Mutating a minibinder against a Microcystis HEAT repeat protein

The target is a HEAT repeat domain-containing protein from Microcystis, or possibly one domain of it.

Target sequence: MPYLASCLSDTNPDIRIITAESIGKIGSEKAISYLIQSLQDTEVKVRVTATIALGEIGLEDVIPYLVNVCSDEDDSVRFSAVDALGKIGSRYAVN

Starting binder sequence: SNNYTEEERRELIAEAKYFLKVLKRMMRNTERDLREARRNGASEEEIRRLEDSLERFREQYRMAKRDLRELQ

Predicted complex (target, then binder):
């Protein structure tokens, strides 16, 4: 995972976006700490993508961070956080 | 070249293969977007942004391909 993690810090936001998306699709739990840092990215699209990726990975340890994202200044980021929390909540509620 | 367990190596190979496909798609999309921007007379700043992104995707593609080769 070190290569993908380093791409989350790329100076180009397009790289950061596709990297966060890829981590979510791969389901890499090892990259969660890096995705949490991406929740504070200056680019809205990076924050949205990182939020979605955390919801796809689905670990309850990220819930407090996603709750914080619900107060993001951007509507799309807030919506994505609510959706991600719903996905994680339904996973653990069924178990 | 690095000392990985068999399972770790398989995971890294799968990750690299997935990311190479993503990068290749992004290169094609950016090349298309750049052609369209030039045709439509987009600003110099937007064209430079697209050119920079394309170069970054190409660089990352080469690096991921090298890493995959070393894992196999």
């Amino acid at each position: 995972m070190p290569y993908l993690a380093s791409c989350l810090s790329d100076t180009n936001p397009d790289i950061r976006i596709i990297t966060a998306e890829s981590i979510g699709k791969i389901g890499s739990e090892k990259a969660i700490s890096y995705l949490i840092q991406s929740l504070q990215d200056t680019e809205v699209k990076v924050r949205v993508t990182a939020t979605i990726a955390l919801g796809e990975i689905g670990l309850e340890d990220v819930i407090p961070y996603l709750v914080n994202v619900c107060s993001d200044e951007d509507d799309s980021v807030r919506f994505s956080a609510v959706d991600a929390l719903g996905k994680i909540g339904s996973r653990y509620a069924v178990n | 070249s690095n000392n990985y367990t068999e399972e770790e190596r398989r995971e890294l190979i799968a990750e690299a293969k997935y990311f190479l496909k993503v990068l290749k798609r992004m290169m094609r999309n950016t090349e298309r977007d750049l052609r369209e921007a030039r045709r439509n007379g987009a600003s110099e700043e937007e064209i430079r942004r697209l050119e920079d992104s394309l170069e970054r995707f190409r660089e990352q593609y080469r690096m991921a391909k090298r890493d995959l080769r070393e894992l196999q």

Every structure and every verdict on binding here is computed, not measured.

What happens on changing the binder's glutamate 15 to aspartate, where its first helix rests against target Ile26?

Result: Predicted affinity decreases sharply, and the starting design remains the reference. Asp15 still meets target Ile26, but binder Glu11 loses its salt bridge to target Lys30. The shorter side chain may shift how this helix sits.

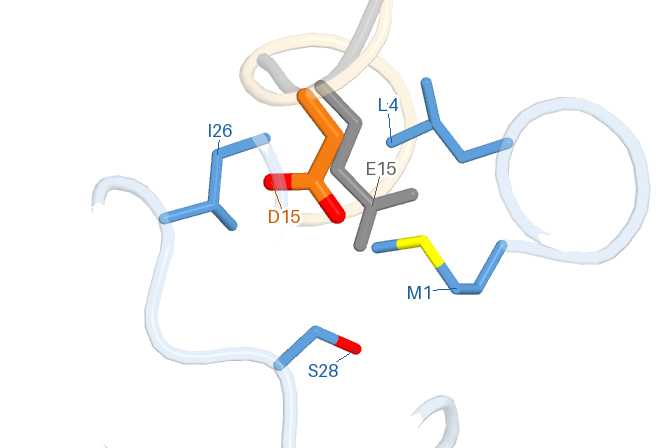
Glutamate 15 to aspartate near target Leu4, Ile26 and Ser28, with the old side chain gray, the new one orange and target residues blue. Each close-up shows one of several predicted models, with close polar atoms joined by dashes; the discussion ignores those that don't recur across predictions.

How does the binder fare with alanine 16 to leucine plus glutamine 60 to histidine? Ala16 has no steady contact, while Gln60, on the second helix, hydrogen-bonds to target Tyr3 and Asp10 and touches Ile15.

Result: This mutant is a better predicted binder and becomes the reference. Leu16 reaches target Tyr3 and Leu4, while His60 keeps the glutamine's contacts and also lies against Tyr3. Binder Glu8 takes over the salt bridge to target Lys30. Covering more nonpolar surface may help, though neither mutation can be credited alone.

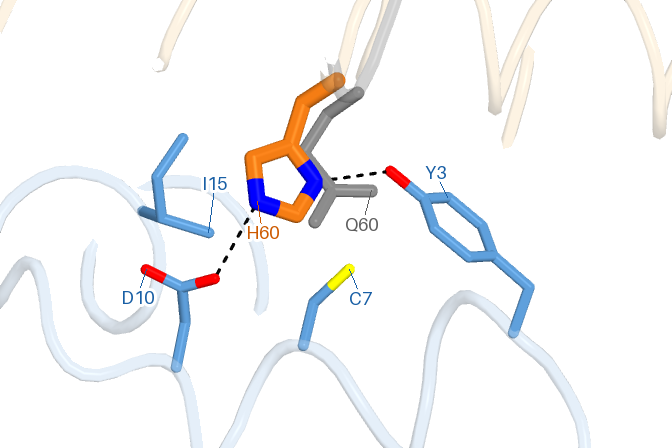
Glutamine 60 to histidine beside target Tyr3, Asp10 and Ile15.

In this background, what comes of glutamate 15 to aspartate? Binder Glu15 now touches both Ile23 and Ile26 of the target.

Result: The mutant is inferior by the score. Asp15 retains only target Ile26, and binder Leu16 loses target Tyr3. Both tests suggest that glutamate's extra methylene gives useful reach along this nonpolar patch.

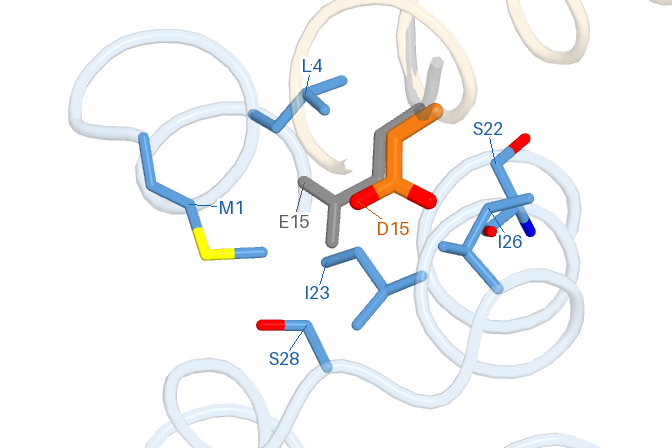
Glutamate 15 to aspartate with target Ser22, Ile23 and Ile26.

What about phenylalanine 57 to isoleucine, replacing a binder ring that lies against target Asp14 and Ile15?

Result: The mutation is predicted to be severely damaging, and the binder can no longer be placed reliably on the target. A branched side chain probably cannot reproduce the ring's broad, flat surface.

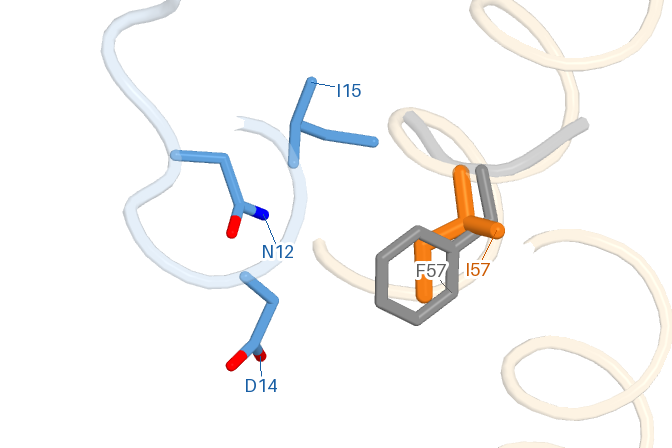
Phenylalanine 57 to isoleucine, overlaid on the earlier design's pose, by target Asn12, Asp14 and Ile15.

Binder Asp67 touches target Tyr3. What is the effect of aspartate 67 to glutamate?

Result: Predicted affinity increases, and Glu67 joins the reference. It still touches target Tyr3, while binder Phe19 gains contact with target Ser22, and binder Met26 with target Ile18. The longer chain may meet the tyrosine more comfortably, letting the rest of the binder settle.

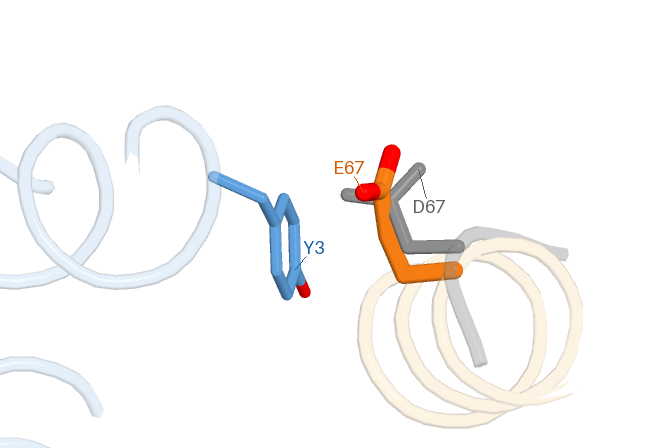
Aspartate 67 to glutamate next to target Tyr3.

How does phenylalanine 57 to histidine play out, where the binder's ring contacts target Asp14 and Ile15?

Result: This is a poorer predicted binder. His57 only grazes target Asn12, Asp14 and Ile15, and binder Phe19 and His60 lose their packing against target Tyr3. A smaller, more polar ring seems to cover this spot less well.

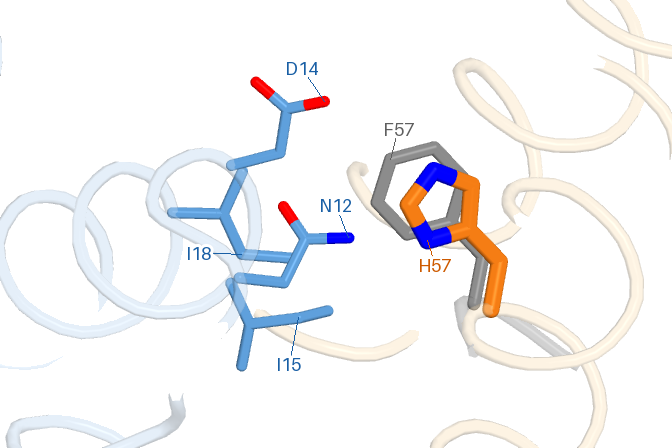
Phenylalanine 57 to histidine among target Asn12, Asp14, Ile15 and Ile18.

What follows from valine 22 to leucine, at a binder position touching target Ile18?

Result: The mutation is predicted to be advantageous and is carried forward. Leu22 touches target Glu21 as well as Ile18. Nearby, binder Phe19 gains a backbone hydrogen bond with target Ser22 and binder Leu23 meets target Ile18, while binder Tyr18 loses a hydrogen bond to target Glu21. Valine's branching near the backbone suits helices poorly, so removing it may matter more than any added contact.

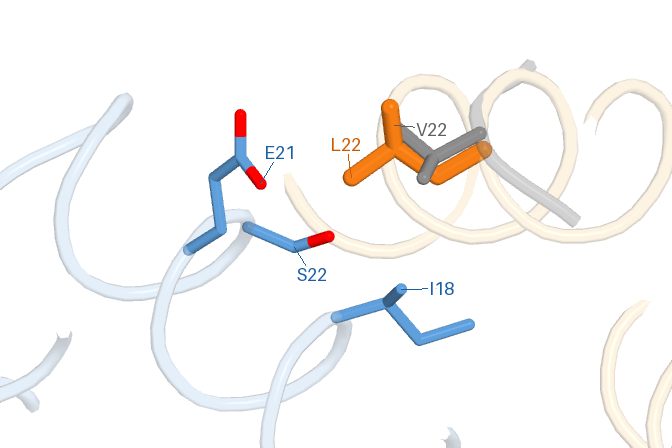
Valine 22 to leucine alongside target Ile18, Glu21 and Ser22.

What if tyrosine 18 to methionine comes with glutamate 67 to aspartate? Binder Tyr18 lies on target Ser22 and Lys25, and binder Glu67 on target Tyr3.

Result: The pair is predicted to destabilize the complex greatly. Met18 keeps the same partners, but Asp67 hardly reaches target Tyr3, and binder Glu11 leaves target Ile26 and Ser28. Undoing the earlier gain at 67 probably contributes, though the two effects cannot be separated.

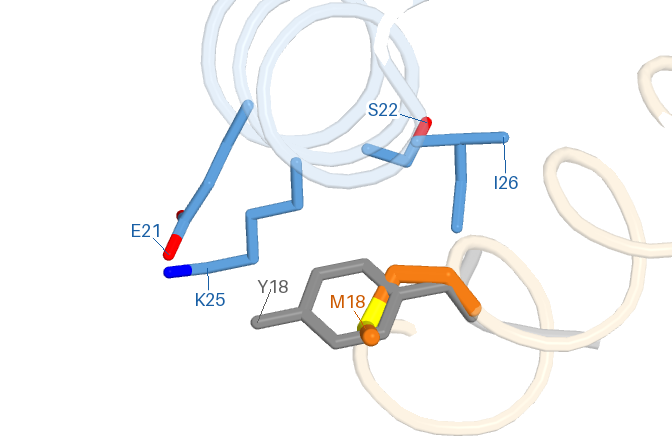
Tyrosine 18 to methionine near target Ser22 and Lys25.

Binder Leu16 sits against target Tyr3 and Leu4. What does leucine 16 to proline do?

Result: Predicted affinity decreases steeply, and no dependable bound arrangement emerges. Proline lacks the backbone hydrogen that helices rely on, so it likely distorts the binder's first helix.

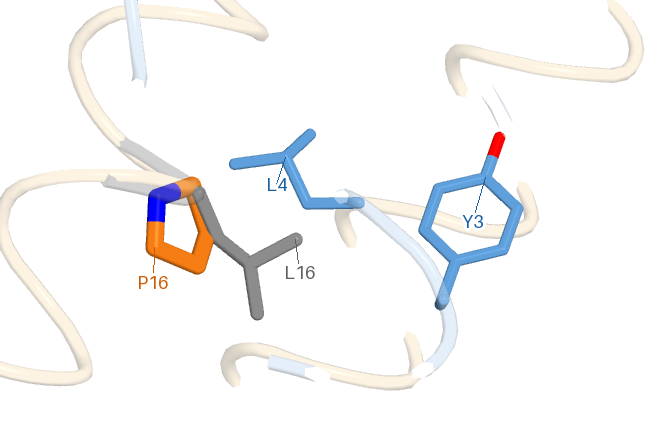
Leucine 16 to proline beside target Tyr3 and Leu4.

How does histidine 60 to phenylalanine fare alongside alanine 64 to valine? Binder His60 hydrogen-bonds to target Tyr3 and Asp10 and rests on Tyr3 and Ile15; binder Ala64 also touches that tyrosine.

Result: This mutant is far inferior by the score, and its position on the target is uncertain. Enlarging two neighboring side chains may crowd target Tyr3.

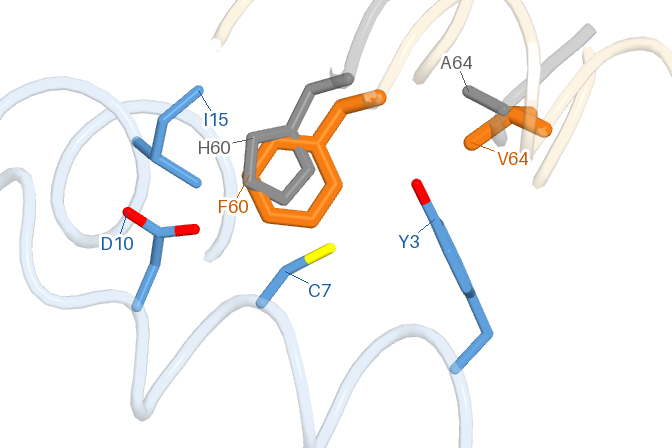
Histidine 60 to phenylalanine and alanine 64 to valine around target Tyr3, Asp10 and Ile15.

What of histidine 60 to phenylalanine alone, replacing the binder's polar ring beside target Tyr3, Asp10 and Ile15?

Result: The mutation is predicted to be damaging. Phe60 keeps a backbone hydrogen bond with target Tyr3 and touches Cys7, Asp10 and Ile15, but the side-chain hydrogen bonds vanish. A bulky nonpolar ring probably suits the charged Asp10 poorly. The loss is smaller than with Val64 present, suggesting that valine adds its own cost.

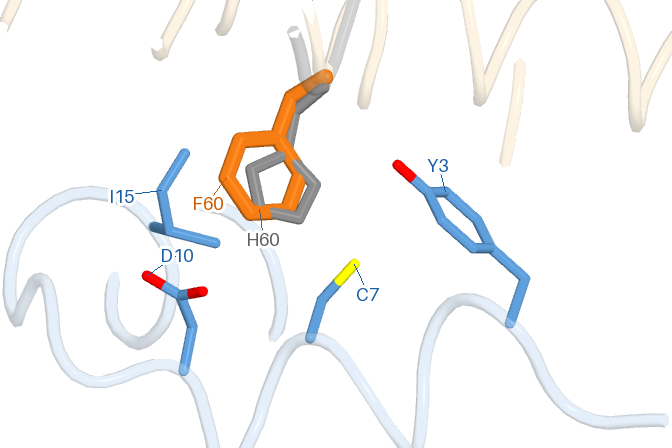
Histidine 60 to phenylalanine with target Tyr3, Cys7, Asp10 and Ile15.

And phenylalanine 57 to leucine together with histidine 60 to phenylalanine? Both binder residues touch target Ile15, the first also meeting target Asp14 and the second target Tyr3 and Asp10.

Result: The mutant is a much poorer predicted binder, with no trustworthy placement. Since it does worse than Phe60 alone, leucine appears to be another inadequate substitute for the ring at 57.

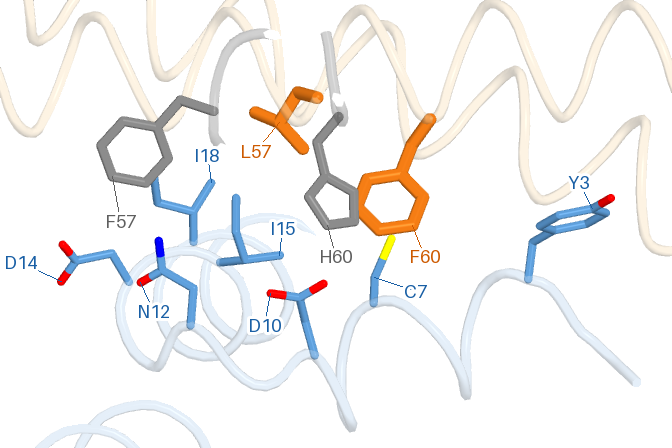
Phenylalanine 57 to leucine and histidine 60 to phenylalanine near target Tyr3, Asp10, Asp14 and Ile15.

Binder Leu22 contacts target Ile18 and Glu21. How does leucine 22 to tyrosine compare?

Result: It is predicted to be tolerated, scoring about the same, so the reference keeps leucine. Tyr22 adds contact with target Ser22, and binder Arg25 forms a salt bridge with target Glu21. There seems to be room for a ring, but the extra contacts bring no clear benefit.

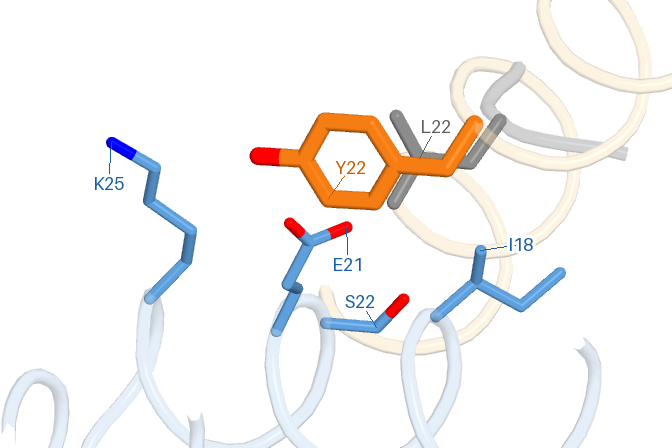
Leucine 22 to tyrosine by target Ile18, Glu21 and Ser22.

What happens with phenylalanine 19 to valine plus glutamate 67 to alanine? Binder Phe19 nestles among target Tyr3, Leu4, Ile18 and Thr19, with a backbone hydrogen bond to Ser22, while binder Glu67 touches target Tyr3.

Result: Together they are predicted to destabilize the complex severely. Val19 merely brushes target Leu4 and Ser22, and Ala67 makes no lasting contact. An underfilled hydrophobic patch is a plausible cause, although shortening residue 67 may share the blame.

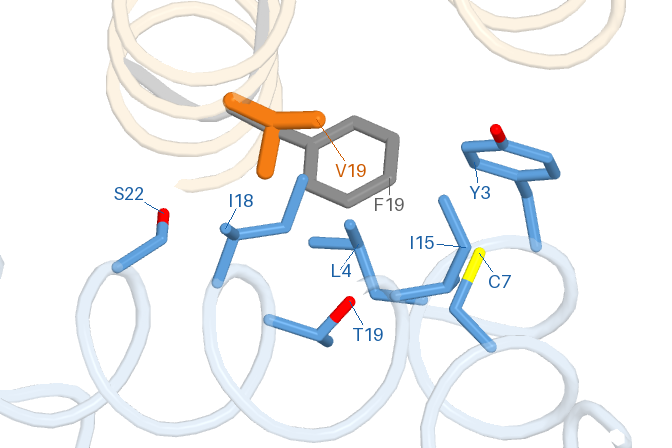
Phenylalanine 19 to valine among target Tyr3, Leu4, Ile18, Thr19 and Ser22.

What comes of methionine 63 to arginine, where the binder leans on target Tyr3?

Result: Predicted affinity is essentially unchanged, and Met63 stays. Arg63 also lies against the tyrosine, its hydrocarbon stem presumably standing in for methionine.

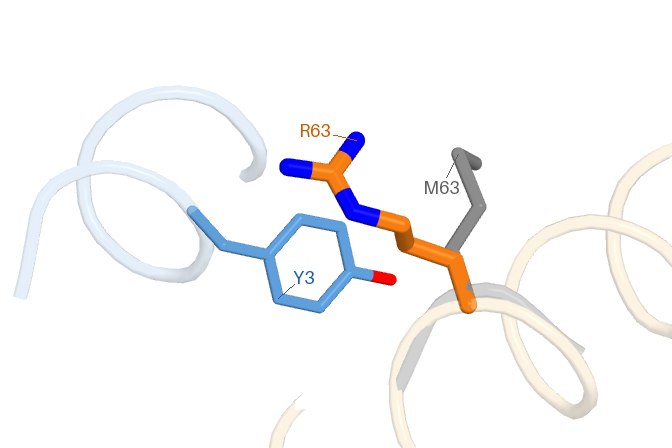
Methionine 63 to arginine next to target Tyr3.

How does the binder respond to leucine 22 to alanine, at its contact with target Ile18 and Glu21?

Result: The mutant is about level by the score, and the reference stands. Ala22 touches only target Ile18, so the Glu21 contact looks dispensable. This fits the idea that leucine's earlier advantage comes from replacing valine's branched shape.

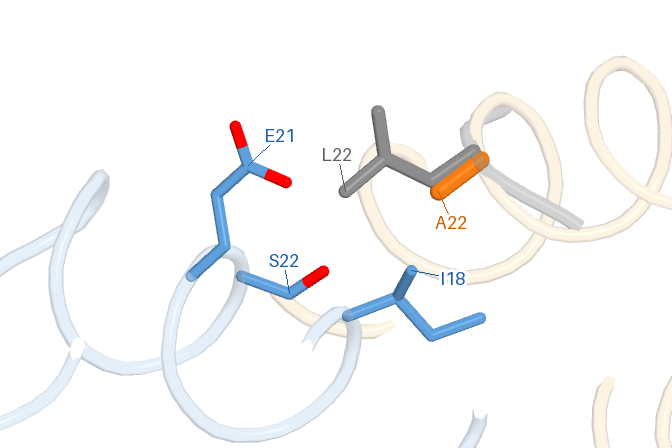
Leucine 22 to alanine with target Ile18, Glu21 and Ser22.

Binder Tyr18 covers target Ser22 and Lys25. What does tyrosine 18 to lysine bring?

Result: The mutation is predicted to be highly damaging. Lys18 finds no steady partner, and binder Glu11 and Ala14 lose target Ile26. Losing the ring's surface, perhaps compounded by repulsion from target Lys25, is the likely reason.

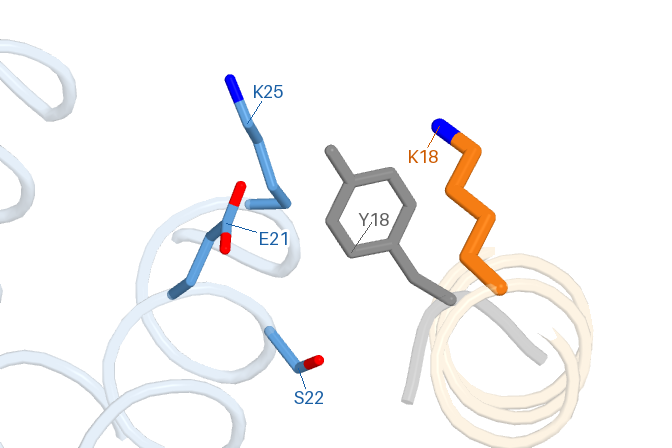
Tyrosine 18 to lysine near target Glu21, Ser22 and Lys25.

What about serine 53 to aspartate combined with histidine 60 to threonine? Binder Ser53 just skims target Asn12, while binder His60 hydrogen-bonds to target Tyr3 and Asp10 and lies against Tyr3 and Ile15.

Result: This mutant is superior by the score and becomes the reference. Asp53 hydrogen-bonds to target Asn12, despite sitting near the like charge of target Asp14. Thr60 keeps only the contact with target Ile15. Binder Leu12, Met26 and Arg56 gain contacts with target Pro2, Ile18 and Ile15, respectively, while binder Leu16 and Phe19 leave target Tyr3. The new bond and repacking may outweigh the losses, but neither mutation is tested alone.

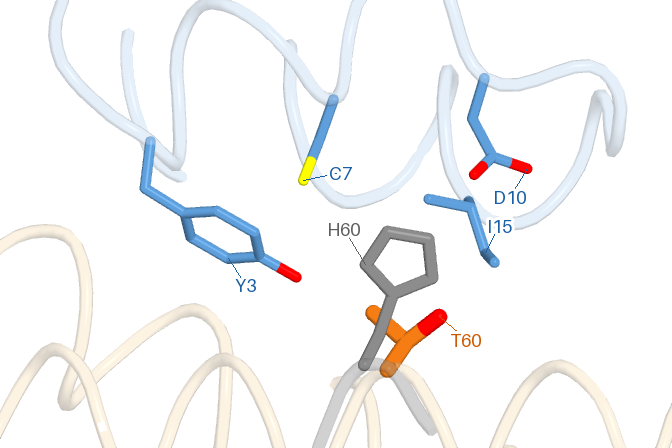
Histidine 60 to threonine beside target Tyr3, Cys7, Asp10 and Ile15.

That mutant is the best design overall and a far better predicted binder than the start, with a confidently modelled interface. It carries Leu16, Leu22, Asp53, Thr60 and Glu67.

Final binder sequence: SNNYTEEERRELIAELKYFLKLLKRMMRNTERDLREARRNGASEEEIRRLEDDLERFRETYRMAKRELRELQ

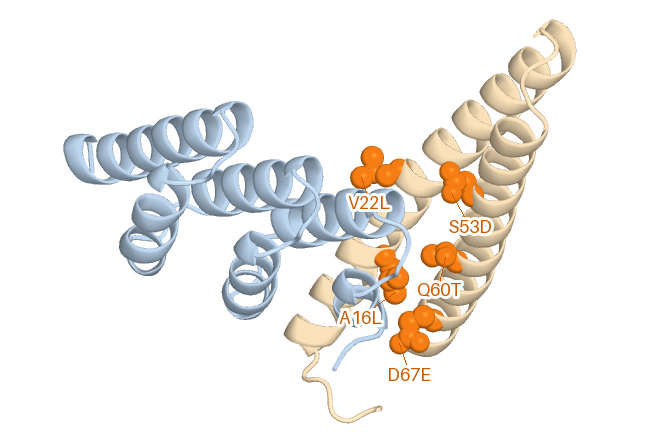
The whole final complex, with the target pale blue, the binder pale orange and side chains that differ from the start as orange spheres.

The predictions favor a binder that lays aromatic side chains along the target's helices: Phe19 against target Leu4, Ile18, Thr19 and Ser22, Tyr18 against target Ser22 and Lys25, and Phe57 against target Asn12, Asp14 and Ile15. The case for Phe19 is less direct, resting on its contacts and a double mutant. They also favor glutamate over aspartate at binder position 15, by target Ile23 and Ile26, and at 67, by target Tyr3.

At binder position 60, the favored designs have a polar residue, either histidine introduced with Leu16 or, better, threonine introduced with Asp53, which bonds to target Asn12. Binder position 22 accepts leucine, alanine or tyrosine, with valine less favored, and 63 accepts methionine or arginine. The predictions argue against proline at 16, phenylalanine at 60 (especially with valine at 64), lysine at 18, and trading the binder's three anchoring rings for smaller or nonaromatic side chains.